Designing a minibinder against a Prevotella DUF1016 domain

The target is a DUF1016 N-terminal domain-containing protein from Prevotella, and the sequence used here may cover just one domain of it. The binding site is mostly helical, with some adjoining loops, and mixes hydrophobic patches with polar and charged side chains.

Target sequence: MSINKDLANATQEQEFTEVVNIIVQHRSKASRTINEQSLLCAWYVGGYVSKKLKREEWGSKVVSQLSEYIRSKRPDIKGFSKRNLYNMVMFYDEYSSETFAATIRKYMTDKFVQSETAQIGLEQENAIIVQSGTAQFVQLQTGQMPNILTLTTLTNHIEILCRRNTTGTNATAVKRVLPVLFNRR

The starting binder has 70 residues and three helices: MEKFLKAMIKSAKEIVKNSKGLTENQILFLMYAVFIAQAKAMGMPDLDEETANKYFDKMLEAIEKELKKQ

The effect of each swap is inferred from modelling, so all structures and outcomes are computed rather than measured. Every variant is built on and compared with the parent, meaning the best design so far.

In the starting model, the binder's first helix lies against target Tyr107, Leu181 and Phe182. Its second helix runs through the middle of the site, from target Glu94 and Tyr95 toward Ile148 and Leu151. Its third follows the target from Thr152 past Arg176 to Val180.

N25D+Q26K underperforms the parent in silico by a wide margin. Both positions are near the beginning of the binder's second helix. In the parent, Asn25 rests against target Glu94 and Leu161, while Gln26 hydrogen-bonds to the backbone of Glu94 and lies against Tyr95 and Phe100. The variant has no reliable bound pose, so its contacts cannot be read. Asp25 would put a negative charge beside a glutamate, and Lys26 would bring a positive one into partly aromatic surroundings. Either could be costly, and the pair does not separate them.

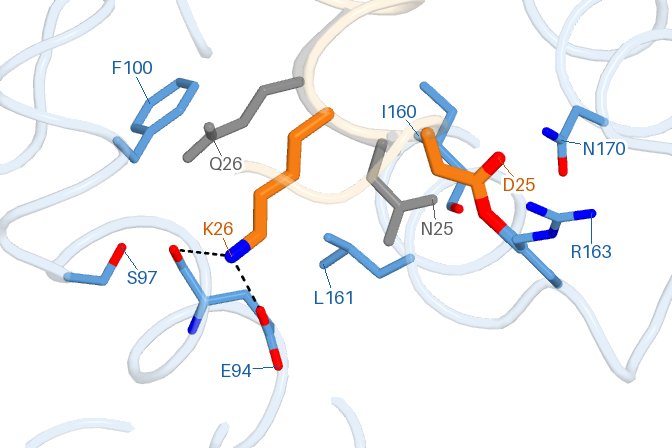
Close-up of N25D+Q26K with target Glu94, Phe100 and Leu161, showing old side chains in gray, new ones in orange and target residues in blue. The close-ups each come from a single predicted structure, whose polar contacts are dashed; the text counts only contacts that most of the models share.

K17E makes no appreciable difference in silico. Lys17, in the binder's first helix, only grazes target Arg185, and the glutamate finds no lasting partner despite its complementary charge. Nearby contacts shuffle, with binder Val16 trading target Phe182 for Arg185. The position appears too peripheral for its charge to matter, and the parent is kept.

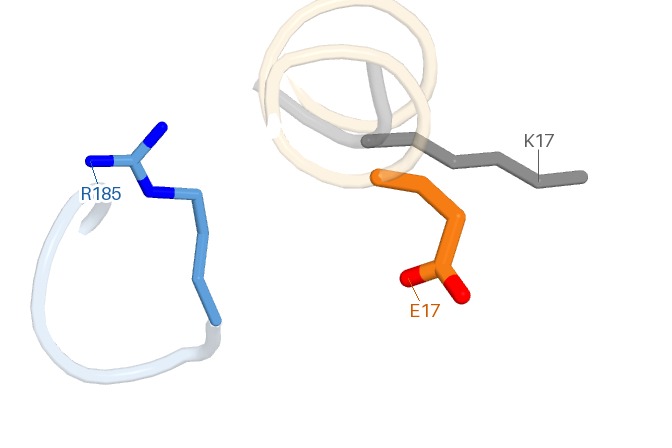
Close-up of K17E with target Arg185.

A37Q brings a predicted gain. Ala37, toward the end of the binder's second helix, sits against target Glu116, whereas the glutamine only brushes Ser115 and Glu116. Elsewhere, binder Asp57 picks up a hydrogen bond to target Asn170. A longer, neutral polar side chain is reasonable at this polar edge, but its own slight contacts do not explain the improvement. A37Q is carried forward in the new parent.

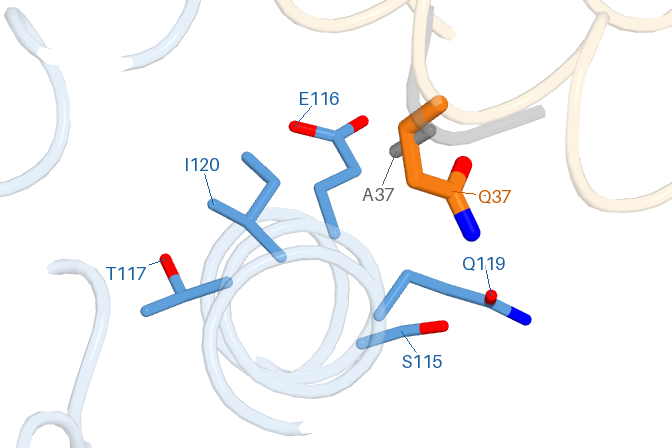
Close-up of A37Q with target Ser115, Glu116 and Thr117.

F29I produces a large predicted loss. Phe29, in the middle of the binder's second helix, fits among target Tyr95, Ile148, Leu149 and His157. With isoleucine there, the model no longer settles on a dependable complex. Isoleucine is hydrophobic too, but it is shorter and branches close to the backbone, so it probably cannot fill the space that the flat ring occupies.

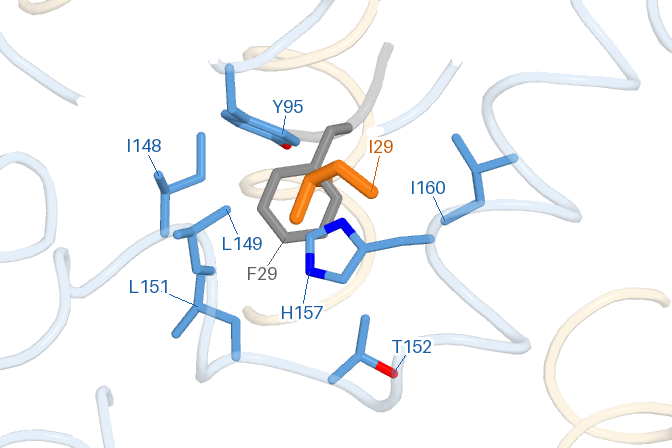
Close-up of F29I with target Tyr95, Ile148, Leu149 and His157.

With I15K+L67Y, the design falls far below the parent in silico. In the parent, Ile15 of the first helix contacts target Phe112. Leu67 of the third helix lies on target Val180 and Leu181, and its backbone hydrogen-bonds to Arg184. The variant's placement on the target is too uncertain to interpret. Lysine would bring charge to one hydrophobic contact and tyrosine might crowd the other, but the loss cannot be assigned to either alone.

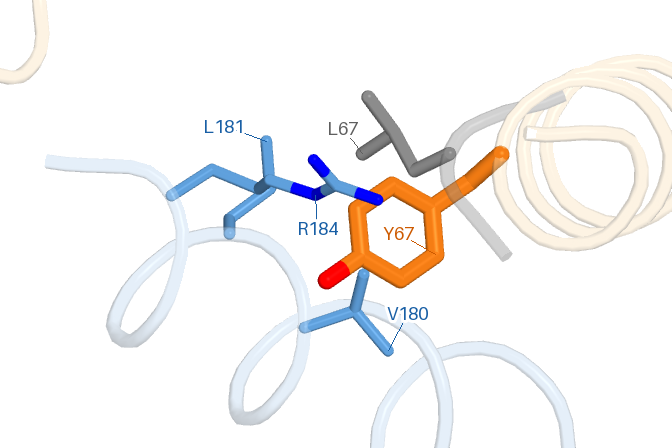
Close-up of L67Y with target Val180, Leu181 and Arg184, with the variant laid onto the earlier design's pose.

K13E leaves the prediction essentially level. Lys13, in the binder's first helix, makes only glancing contact with target Leu181. The glutamate forms a salt bridge with target Arg184, while that arginine's hydrogen bond to the backbone of binder Leu67 disappears. One interaction may simply replace the other, and exposed salt bridges often add little because water already satisfies both charges. The swap is not kept.

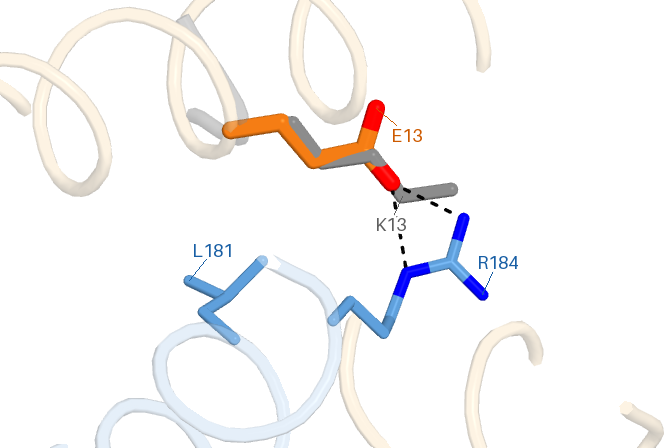
Close-up of K13E with target Leu181 and Arg184.

V34A+E49D outperforms the parent in silico. Val34, in the second helix, contacts target Phe112, and the alanine has no consistent contact in this model. Glu49, early in the third helix, hydrogen-bonds to target Thr152 and Thr153 and lies against Asn156. Aspartate keeps the bonds to both threonines and the contact with Asn156, though it gives up a bond to the Thr153 backbone. A shorter acid may hold the threonine hydroxyls with less loss of flexibility, or the smaller alanine may let the helix settle. The contacts do not decide between these ideas, and both swaps enter the parent together.

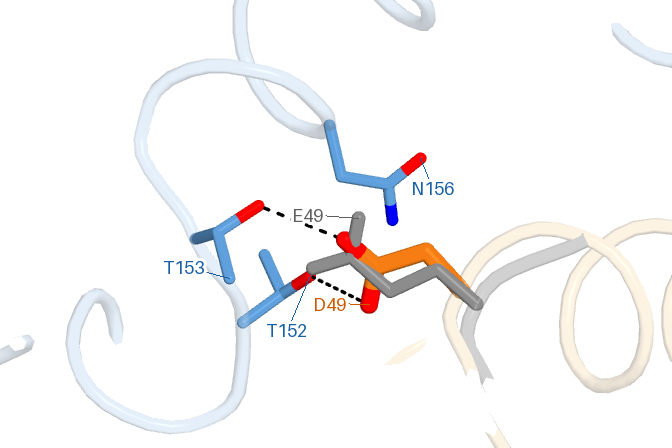
Close-up of E49D with target Thr152, Thr153 and Asn156.

F29I, tried on this updated parent, again underperforms heavily in silico. This time the model offers a pose to inspect. The isoleucine still reaches target Ile148 and His157 and adds Ile160, but it loses Tyr95 and Leu149, both of which the phenylalanine touches. Binder Leu22 also loses its contact with target Thr103. The same outcome on two backgrounds suggests that this pocket needs the reach and shape of the ring as well as its hydrophobicity.

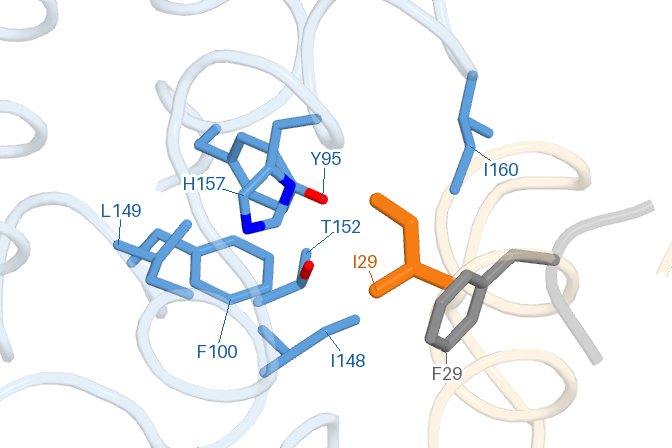
Close-up of F29I with target Tyr95, Ile148, Leu149, His157 and Ile160.

A33Q gives a steep predicted loss. Ala33 sits one helical turn beyond binder Phe29, directly against target Ile148. The glutamine contacts target Leu151 instead, and neighboring binder Tyr32 loses its contact with target Thr152. The likely reason is that the helix approaches this hydrophobic surface too closely to accommodate a long polar side chain. The same substitution is favorable one turn along at position 37, where the surroundings are more polar.

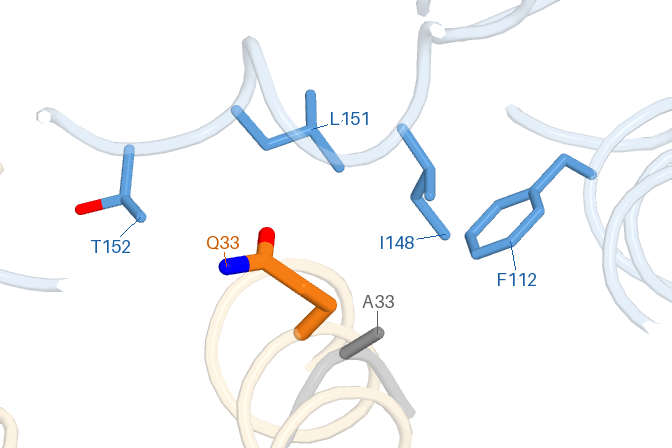
Close-up of A33Q with target Phe112, Ile148, Leu151 and Thr152.

For K17R+E61D, the predicted result is about the same as the parent's. Neither lysine nor arginine at binder position 17 holds a contact with the target. In the third helix, Glu61 only skims target Arg176, whereas Asp61 forms a salt bridge with it. Binder Met31 also gains contact with target Leu181. As with K13E, a new charge pair comes without a net benefit, and the parent stays.

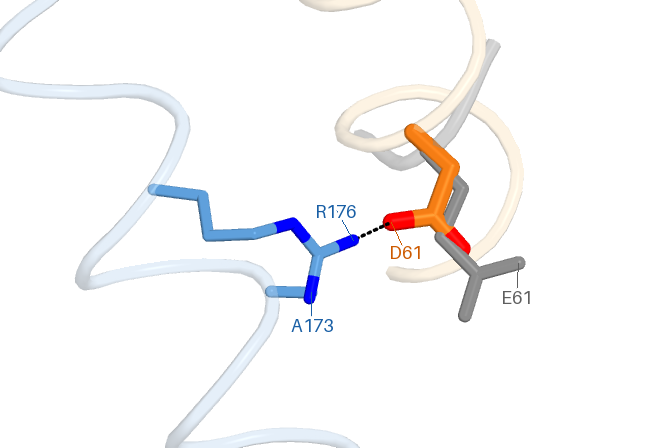
Close-up of E61D with target Ala173 and Arg176.

K13V+M31L neither gains nor loses appreciably in silico. Valine at binder position 13 just grazes target Leu181 and Arg184, little more than the lysine does. Met31, in the second helix, has a faint contact with target Leu178, and leucine has no persistent one. Binder Glu64 and Leu67 add contacts with target Val177 and Arg184, respectively. Both swapped positions are only loosely engaged in this parent, which probably explains the tolerance. Neither swap is adopted.

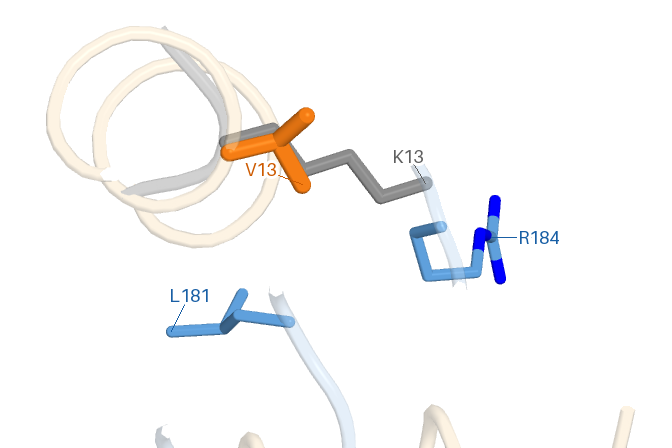
Close-up of K13V with target Leu181 and Arg184.

Q38D is also neutral in silico. Position 38 lies late in the binder's second helix, and neither glutamine nor aspartate keeps contact with the target. Binder Glu14 gains a contact with target Tyr107, and binder Leu67 loses its backbone bond to target Arg184. The added charge seems to have nothing on the target to act on, and Gln38 remains.

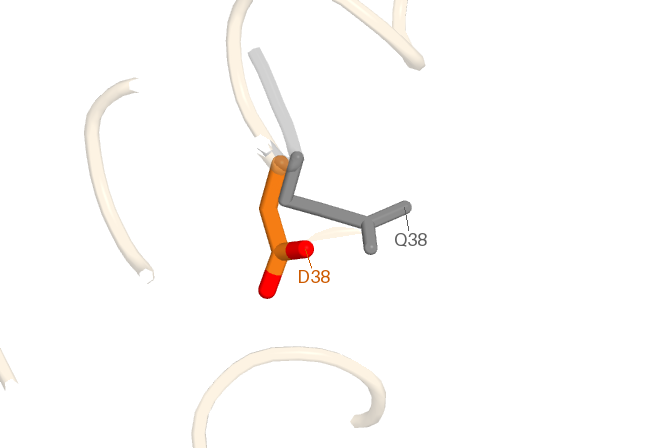
Close-up of Q38D, with no target residue close enough to be drawn.

A large predicted loss follows N18F+F29H. Asn18, at the end of the binder's first helix, lightly touches target Thr103 and Tyr107. Phenylalanine there lies against Lys106 and Tyr107, with a backbone hydrogen bond to Thr103. His29 keeps target Tyr95, Ile148 and Leu149 and hydrogen-bonds to the Ile148 backbone, but it loses His157. Burying a smaller, polar ring in the Phe29 pocket is a plausible cause, in line with the isoleucine results, although a cost from N18F cannot be excluded. The new hydrogen bonds do not rescue the design.

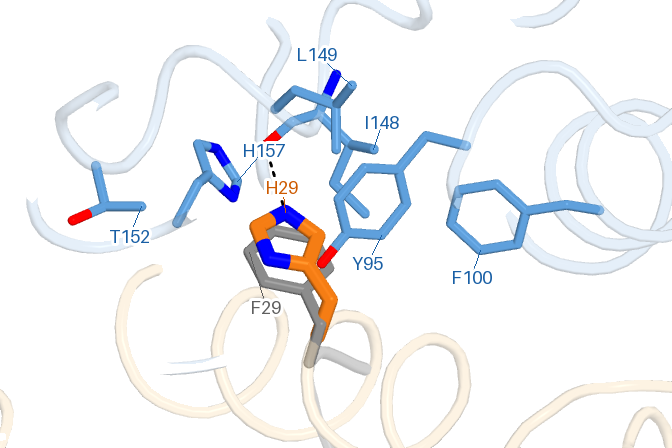
Close-up of F29H with target Tyr95, Ile148, Leu149 and His157.

K20S has no clear effect on the prediction. The residue is in the loop between the binder's first two helices, and both lysine and serine make only marginal contact with target Thr99. Side-chain length and charge appear to count for little here, so the parent is unchanged.

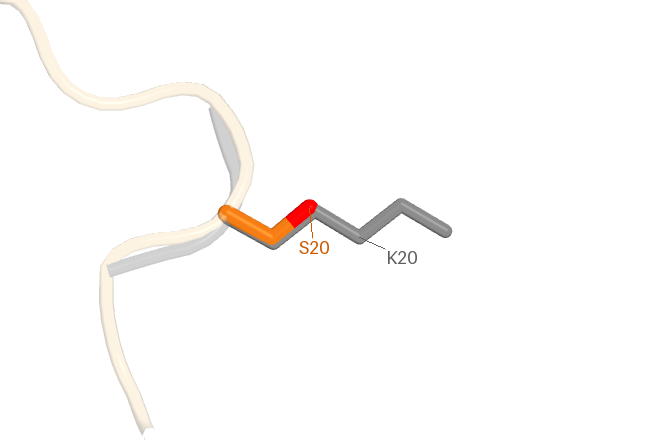
Close-up of K20S, with no target residue near enough to be shown.

D57A outperforms the parent in silico. Asp57, midway along the third helix, lies against target Thr169, while the alanine only just reaches Asn170. The more notable changes are elsewhere. Binder Glu24 forms salt bridges with target Arg163 and Lys175, and binder Asn25 hydrogen-bonds to Arg163, although binder Leu28 loses target Val174. Removing the carboxylate may allow this part of the target to settle differently against the binder, and alanine also favors a helix more than aspartate does. D57A joins the parent.

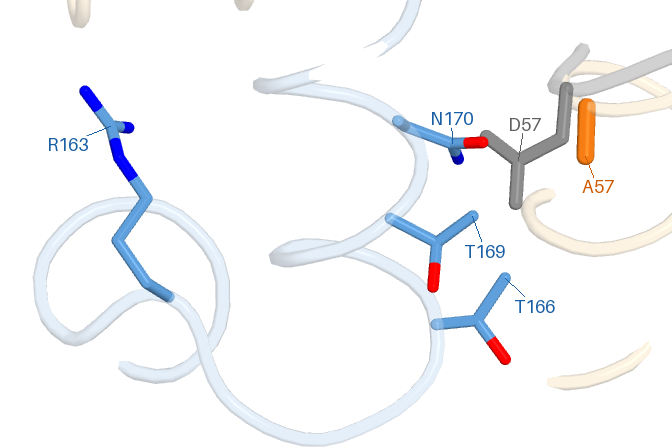
Close-up of D57A with target Arg163, Thr166, Thr169 and N170.

N53D results in a predicted loss. Asn53, one turn earlier in the same helix, hydrogen-bonds to target Asn156 and rests on Thr166, with a backbone bond to Asn170. Aspartate keeps the backbone bond and forms a hydrogen bond to Thr166, but it loses Asn156 and places its charge near target Glu159. Binder Ser11 also loses contact with target Phe112. Since the two side chains are nearly the same size, repulsion and the missing amide donor are the likely causes. Asn53 is retained.

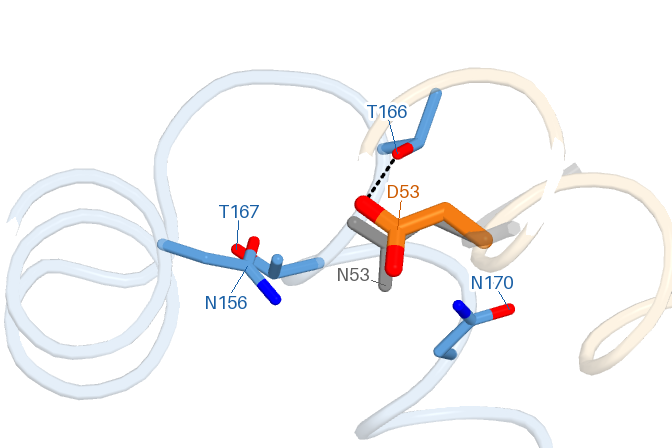
Close-up of N53D with target Asn156, Thr166 and Asn170.

The best design overall is V34A+A37Q+E49D+D57A. It far outperforms the starting binder in silico, and its interface is modelled with confidence.

Final sequence: MEKFLKAMIKSAKEIVKNSKGLTENQILFLMYAAFIQQAKAMGMPDLDDETANKYFAKMLEAIEKELKKQ

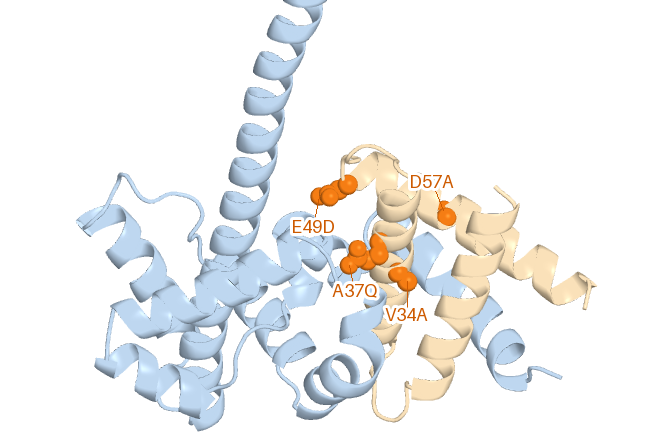
The whole final complex, with the target in pale blue, the binder in pale orange and side chains that differ from the start as orange spheres.

The predictions favor a binder whose second helix fits closely against the target's hydrophobic center. The clearest preferences are phenylalanine at binder position 29, among target Tyr95, Ile148, Leu149 and His157, and a small residue at 33, against Ile148. They also support keeping binder Asn25 and Gln26 beside target Glu94, Ile15 on target Phe112, and Leu67 on target Val180 and Leu181, though these were changed only in pairs.

Around that center, the predictions favor a neutral glutamine at binder position 37, alanine at 34 together with an aspartate at 49 facing target Thr152 and Thr153, an amide at 53 facing target Asn156, and alanine at 57. In the final model, binder Glu24 pairs with target Arg163 and Lys175, and Glu64 with target Arg176, although neither acid was tested directly. Binder positions 13, 17, 20, 31, 38 and 61 tolerate the swaps tried, and the new salt bridges at 13 and 61 bring no predicted gain. The changes to avoid are a smaller or more polar side chain in the Phe29 pocket, a long polar one at 33, and a negative charge at 53 near target Glu159.